Substitutions in a minibinder against a FeoA family protein

The target was a FeoA family protein from Eubacteriales.

Target sequence: MVGTLVSGMMNEACKFEGTSDCSIKNLSEAEVDVEYTIKAIETDDEEMKSFLFTLGCYEGEKVTVISVLAENYVISVKDARYSIDLELAQAISV

Starting binder sequence: GRRLWYLVRIRLIGKRPYTYEATIYRLVDGRPKYLATAELDSKRKLSLEEVARIILGRNMRVPYPPIFTFEYLSKNTIAVDVDLPN

This is the structural model for those sequences.
């Protein structure tokens, strides 16, 4: 970690500590227990995209990361929990 | 339409409430390749087919509901054909 937190300097970018990043690309960067709205499913793997659609992971749906352990992401979508790997988490753009 | 094929292994892991763990695989050349694990709570006991319908039938963007076909491979493992008409 760069020493920006101890310097007290403020840039136009997001603050450290006490805030989320200004934006994230996909669920692999998500904060735990923060609800996001899915923007798109971004992957070249059409079977992966179709699988995520069957789970209810598509544009406009809400998703929350419940926990992250190593590269396993437990997510909540439509009152069900799913354990997915990093590749699937990276496909869910928020 | 799209036609999707999954292998699903389902275990009852809790009873207050009924909690099902479903391990989902896609089939590549007849071999299972892991996709995800789903956990589903229910106030009532569910059949394997009901669990699969719930976890794999959540896409509400199609004009007609999905059509499911099931093939039992063992006591706790089913192959699931999901037909998404459009």
């Amino acid at each position: 970690m760069v020493g920006t937190l101890v310097s007290g300097m403020m840039n136009e970018a997001c603050k450290f500590e006490g805030t989320s990043d200004c934006s994230i690309k996909n669920l692999s960067e998500a904060e735990v227990d923060v609800e996001y709205t899915i923007k798109a499913i971004e992957t070249d793997d059409e079977e992966m995209k179709s699988f995520l659609f069957t789970l209810g992971c598509y544009e406009g749906e809400k998703v929350t990361v419940i926990s992250v352990l190593a590269e396993n992401y437990v997510i909540s979508v439509k009152d069900a929990r799913y354990s997915i790997d990093l590749e699937l988490a990276q496909a869910i753009s928020v | 339409g799209r036609r999707l094929w999954y292998l699903v292994r389902i275990r009852l892991i809790g009873k207050r409430p009924y909690t099902y763990e479903a391990t989902i695989y896609r089939l590549v050349d007849g071999r299972p390749k892991y996709l995800a694990t789903a956990e589903l709570d229910s106030k009532r006991k569910l059949s394997l087919e009901e669990v699969a319908r719930i976890i794999l039938g959540r896409n509400m963007r199609v004009p007609y509901p999905p059509i499911f076909t099931f093939e039992y491979l063992s006591k706790n493992t089913i192959a699931v054909d999901v037909d998404l008409p459009n």

All structures and all effects on binding came from computer prediction, and none was measured.

(1) R2K+L4E, in the binder's first strand, left predicted affinity about the same. R2 had hydrogen-bonded to target S50, whereas K2 only grazed it. E4 kept the packing that L4 had made against S50 and added a hydrogen bond to it. One bond to the serine hydroxyl may thus have replaced another. The starting sequence remained the working design.

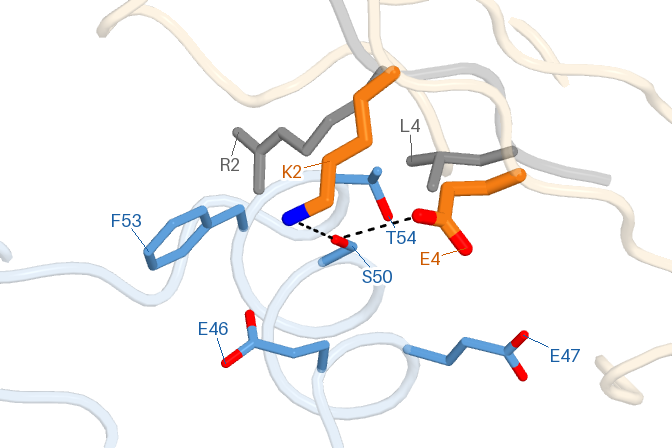
R2K+L4E near target E46, E47, S50, F53 and T54, with old side chains in gray, new ones in orange and target residues in blue. Each close-up shows one of several predicted models, with close polar atoms joined by dashes; the discussion ignores those that don't recur across predictions.

(2) The I24E variant was expected to be a far weaker binder and was discarded. I24, in the second strand, had packed against F51 on a target helix, and with glutamate there no reliable complex was predicted. The likely cause was the cost of burying a negative charge against an aromatic ring.

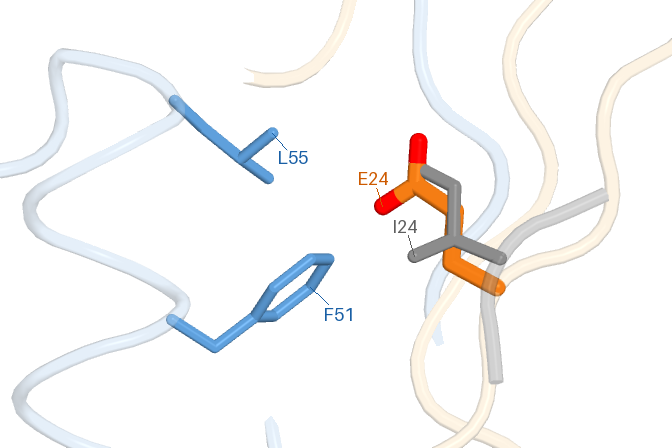
I24E with target F51 and L55.

(3) With I55L+G57E, in the binder's helix, predicted affinity fell sharply. I55 had lain at the edge of contact with target T54, L55 and Y82, and G57 had only brushed T54. The variant had no dependable binding pose and was dropped. Such faint contacts did not explain the loss, and the two substitutions could not be judged separately.

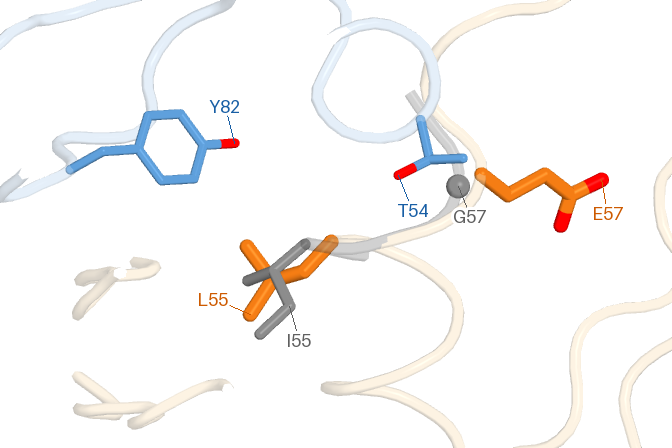
I55L+G57E with target T54 and Y82.

(4) L35A was far superior by the predicted score and became the working design. Position 35, in the third strand, packed against target F51 both as leucine and as alanine. Elsewhere, binder Y6 gained packing on target T54, binder R26 exchanged a salt bridge with E47 for packing on M48, and binder K33 paired with E87. Binder E39 lost its backbone hydrogen bond to R81, and binder L56 its packing on F51. The smaller side chain probably let the binder's sheet settle more comfortably against the target helix.

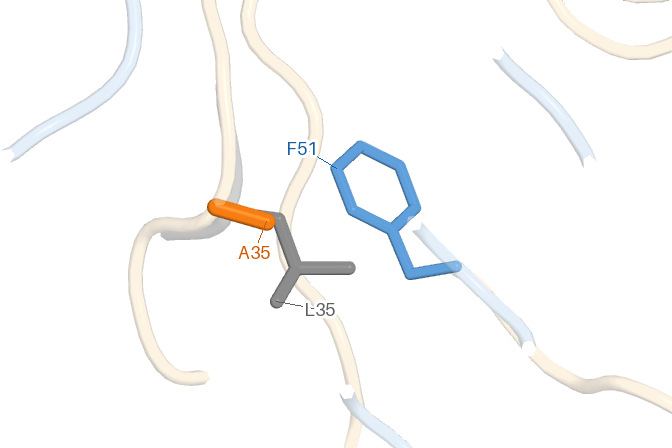
L35A with target F51.

(5) G57S raised predicted affinity and was carried forward. Neither glycine nor serine at this helix position made steady contact with the target, and the only gain was packing of binder loop residue R61 against target E61. Serine, being less flexible than glycine, may have steadied the approach to that loop, but the contacts did not establish a cause.

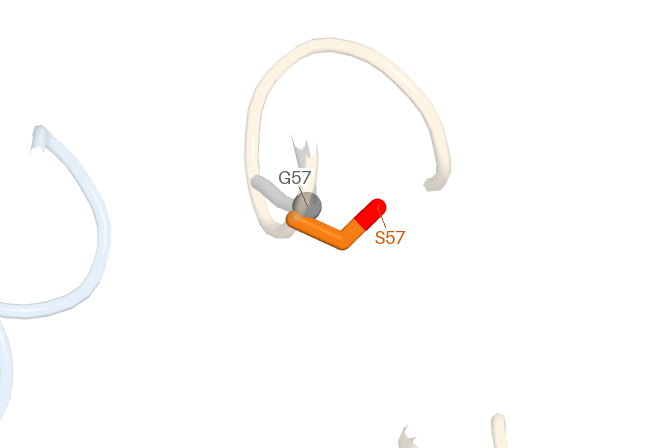
G57S, with no target residue close enough to be drawn.

(6) T37I+E71R was expected to be a stronger binder, and both substitutions entered the working design. I37, in the third strand, kept the backbone hydrogen bond that T37 had made with target strand residue S83. Position 71, in the fourth strand, had no steady target contact before or after. Binder R2 gained a salt bridge to target E47, Y6 a hydrogen bond to T54, and R26 packing on F51. Meanwhile, R26 lost its contacts with target D45 and M48, and K33 its salt bridge to E87. Isoleucine favors strands and arginine could complement this acidic target, but neither substitution was tested alone.

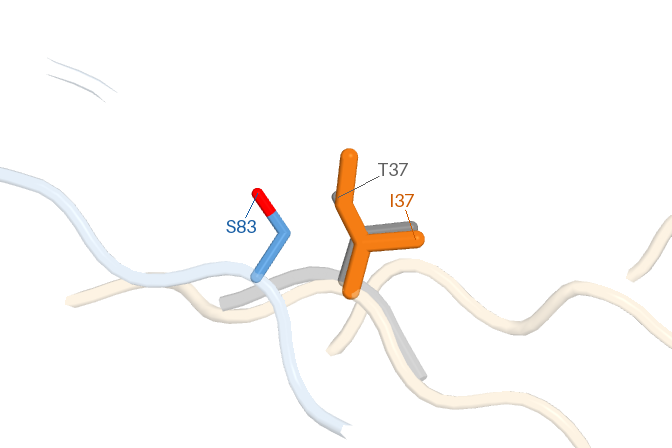
T37I with target S83.

(7) Y34L+I55N caused a large fall in predicted affinity and was not kept. In the working design, third-strand Y34 hydrogen-bonded to target D45 and packed against D45, E47, M48, F51 and L88. L34 did none of this and merely skimmed target D85. Position 55 in the binder's helix made only marginal contact with either side chain, and binder R2 and R26 both lost their salt bridges to target E47. Removal of the tyrosine ring and hydroxyl was the most evident explanation, although asparagine might also have disturbed the helix.

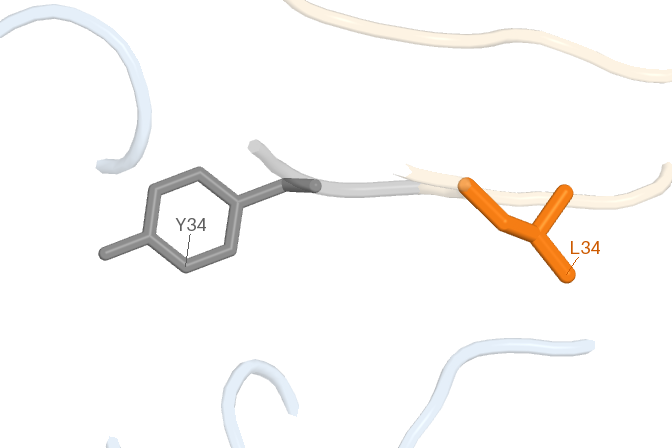
Y34L, with the old binder laid onto the new pose and no target residue close enough to be drawn.

(8) Predicted affinity was essentially unchanged by A38K, so alanine stayed. Both side chains at this third-strand position packed against target Y82, lysine presumably through its aliphatic stem. The binder's loop reshuffled its contacts: R58, for example, lost a hydrogen bond to target Y82 and gained one to the backbone of K78. The site appeared to have room for a longer side chain without rewarding it.

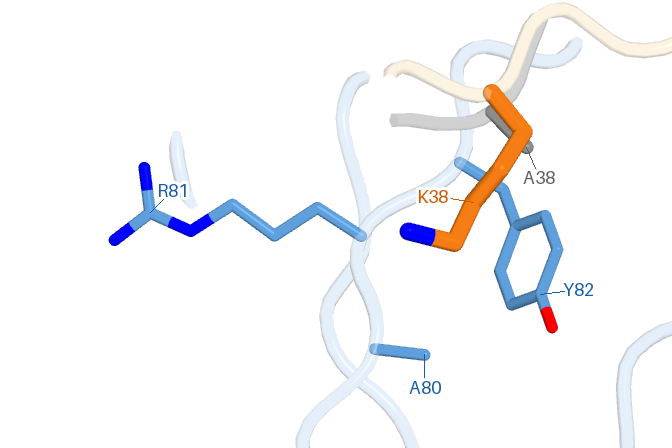
A38K with target A80, R81 and Y82.

(9) M60L was neither superior nor inferior by the predicted score and was not adopted. Leucine at this binder loop position packed against target T54 as methionine had, while binder Y6 lost its packing on the same threonine. Either hydrophobic side chain seemed sufficient to cover this part of the helix.

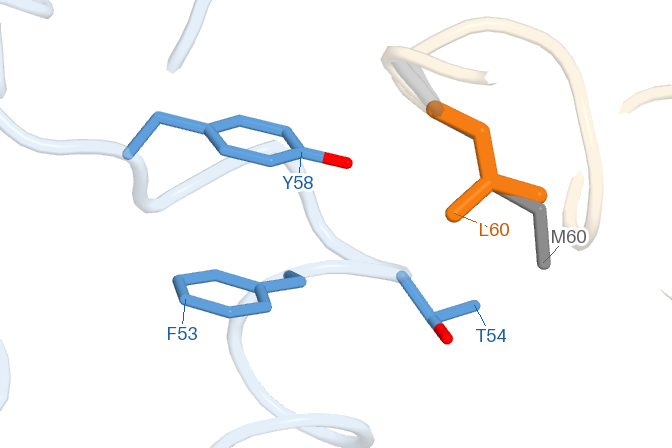
M60L with target F53, T54 and Y58.

(10) The I24Q variant was expected to bind about as well as the working design, which retained isoleucine. Q24 preserved the second strand's packing against target F51. Binder R26 gained packing on target S50, while Y6 lost its packing on T54 and R58 its hydrogen bond to Y82. Glutamine resembles glutamate in shape but is neutral, which suggested that charge had been the problem in I24E, although that variant was made in an earlier background.

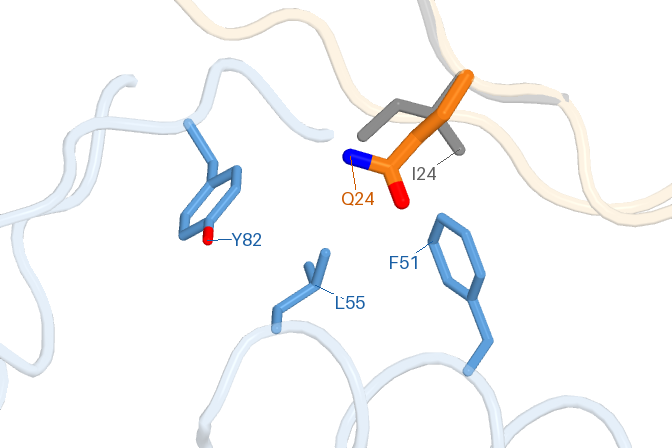
I24Q with target F51, L55 and Y82.

(11) L4I+A35I was far inferior by the predicted score and was rejected. First-strand L4 had by now only glancing contact with target S50 and T54, as did third-strand A35 with F51 and L88. With both changed to isoleucine, the complex could not be predicted with confidence. Added bulk near F51 was a plausible cause, but this pair alone could not show it.

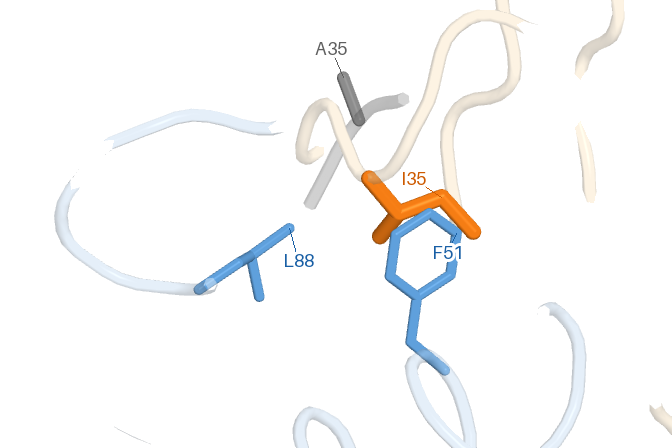
A35I with target F51 and L88, the variant being laid onto the earlier design's pose.

(12) With A35I alone, predicted affinity also dropped steeply, and alanine was retained. I35 packed against target F51, which A35 had scarcely reached. Binder L4 gained packing on target S50 and R26 a salt bridge to D45, but R2 lost its salt bridge to E47, Y6 its packing on T54, and R26 its packing on F51. Since both leucine and isoleucine fared much worse than alanine, a large side chain here probably kept neighboring residues from seating well.

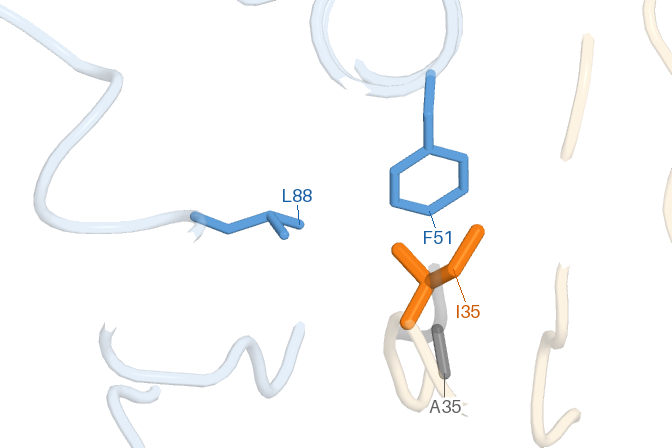
A35I with target F51 and L88.

(13) L56P was expected to be a much weaker binder and was set aside. L56 had made only slight contact with target T54 in the working design, yet the variant gave no credible pose. Proline lacks the backbone NH needed for helical hydrogen bonding, so it probably distorted the binder's helix and the loop that follows.

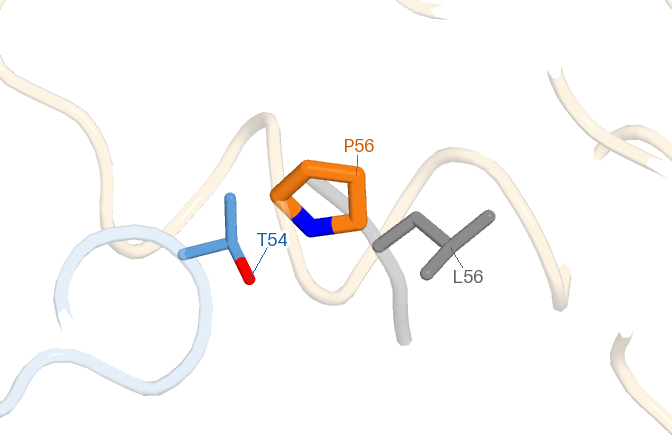
L56P with target T54.

(14) A38L made no appreciable difference to predicted affinity and was not carried forward. Leucine packed against target Y82, as alanine had. Binder N59 gained hydrogen bonds to target T54 and Y58 but lost its packing on K78, and binder Y6 lost its packing on F51 and T54. Together with A38K, this indicated a third-strand position tolerant of differences in both size and charge.

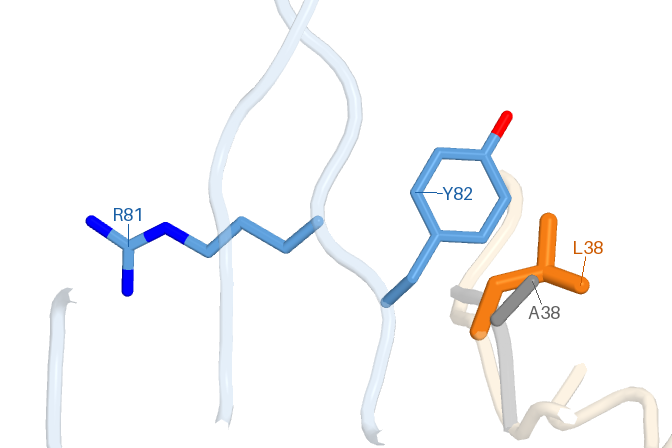
A38L with target R81 and Y82.

(15) R2Y was about level with the working design by the predicted score, and arginine was kept. R2, in the first strand, had formed a salt bridge with target E47 and a hydrogen bond with S50, whereas tyrosine only brushed S50. These polar contacts evidently added little, perhaps because water competes for them near the binder's terminus.

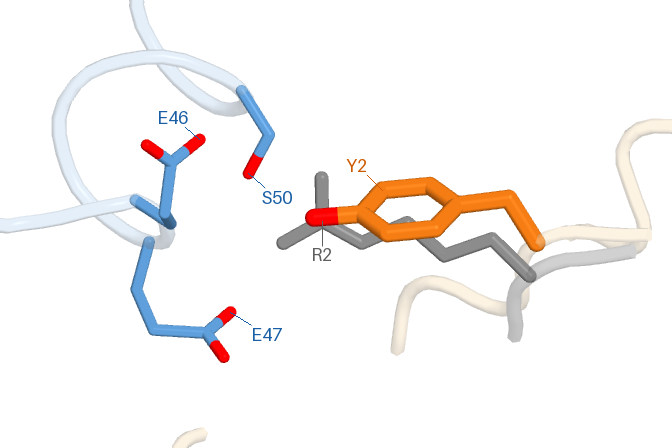
R2Y with target E46, E47 and S50.

(16) After E39I, predicted affinity held roughly steady, and the working design was unchanged. E39, in the third strand, had been only just in contact with target R81. I39 restored the backbone hydrogen bond to R81 present in the starting design, consistent with isoleucine's preference for strands, but the extra pairing brought no clear benefit.

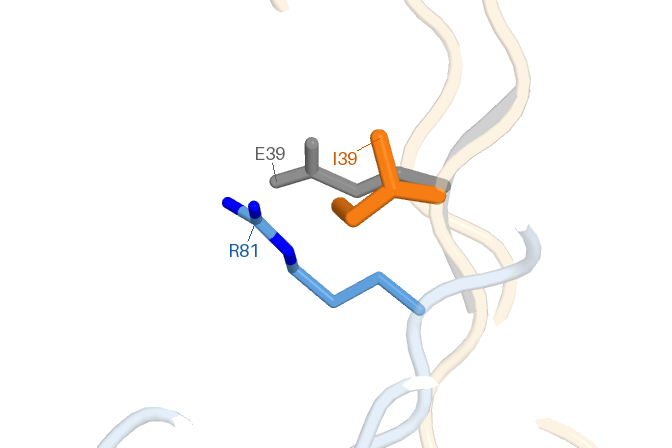
E39I with target R81.

The best design carried L35A+T37I+G57S+E71R. It had a confidently predicted interface and was expected to be a far stronger binder than the starting design.

Final binder sequence: GRRLWYLVRIRLIGKRPYTYEATIYRLVDGRPKYAAIAELDSKRKLSLEEVARIILSRNMRVPYPPIFTFRYLSKNTIAVDVDLPN

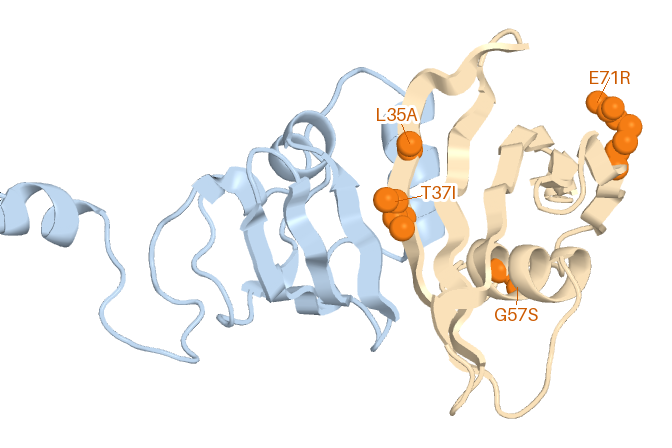
The final complex, with the target in pale blue, the binder in pale orange and side chains that differ from the start as orange spheres.

The predictions favored a binder that fitted closely around the target helix bearing F51, T54 and L55. Binder Y6, I24, R26, Y34 and A36 all packed against F51. Position 24 accepted isoleucine or neutral glutamine, and position 35 did best with a small alanine. Tyrosine appeared valuable at 34, where its ring met hydrophobic residues and its hydroxyl could bond to target D45, although it was replaced only as part of a pair.

The third strand also paired with target S83 through the backbone of position 37, where strand-favoring isoleucine was kept together with R71. Alanine, lysine and leucine all served at 38 against target Y82. The binder loop from R58 to R61 reached target T54, L55, Y58, E61 and Y82, with methionine or leucine suitable at 60 and serine preferred to glycine just before the loop at 57. Basic binder residues R2, R26 and K33 met acidic target D45 and E47, though R2 proved replaceable.

The predictions argued against a negative charge at binder position 24, bulky side chains at 35 and proline at 56, and for caution with the paired changes at 34 and 55 or at 55 and 57. They gave little reason to pursue an added contact for its own sake, since the largest single predicted gain came from making a side chain smaller.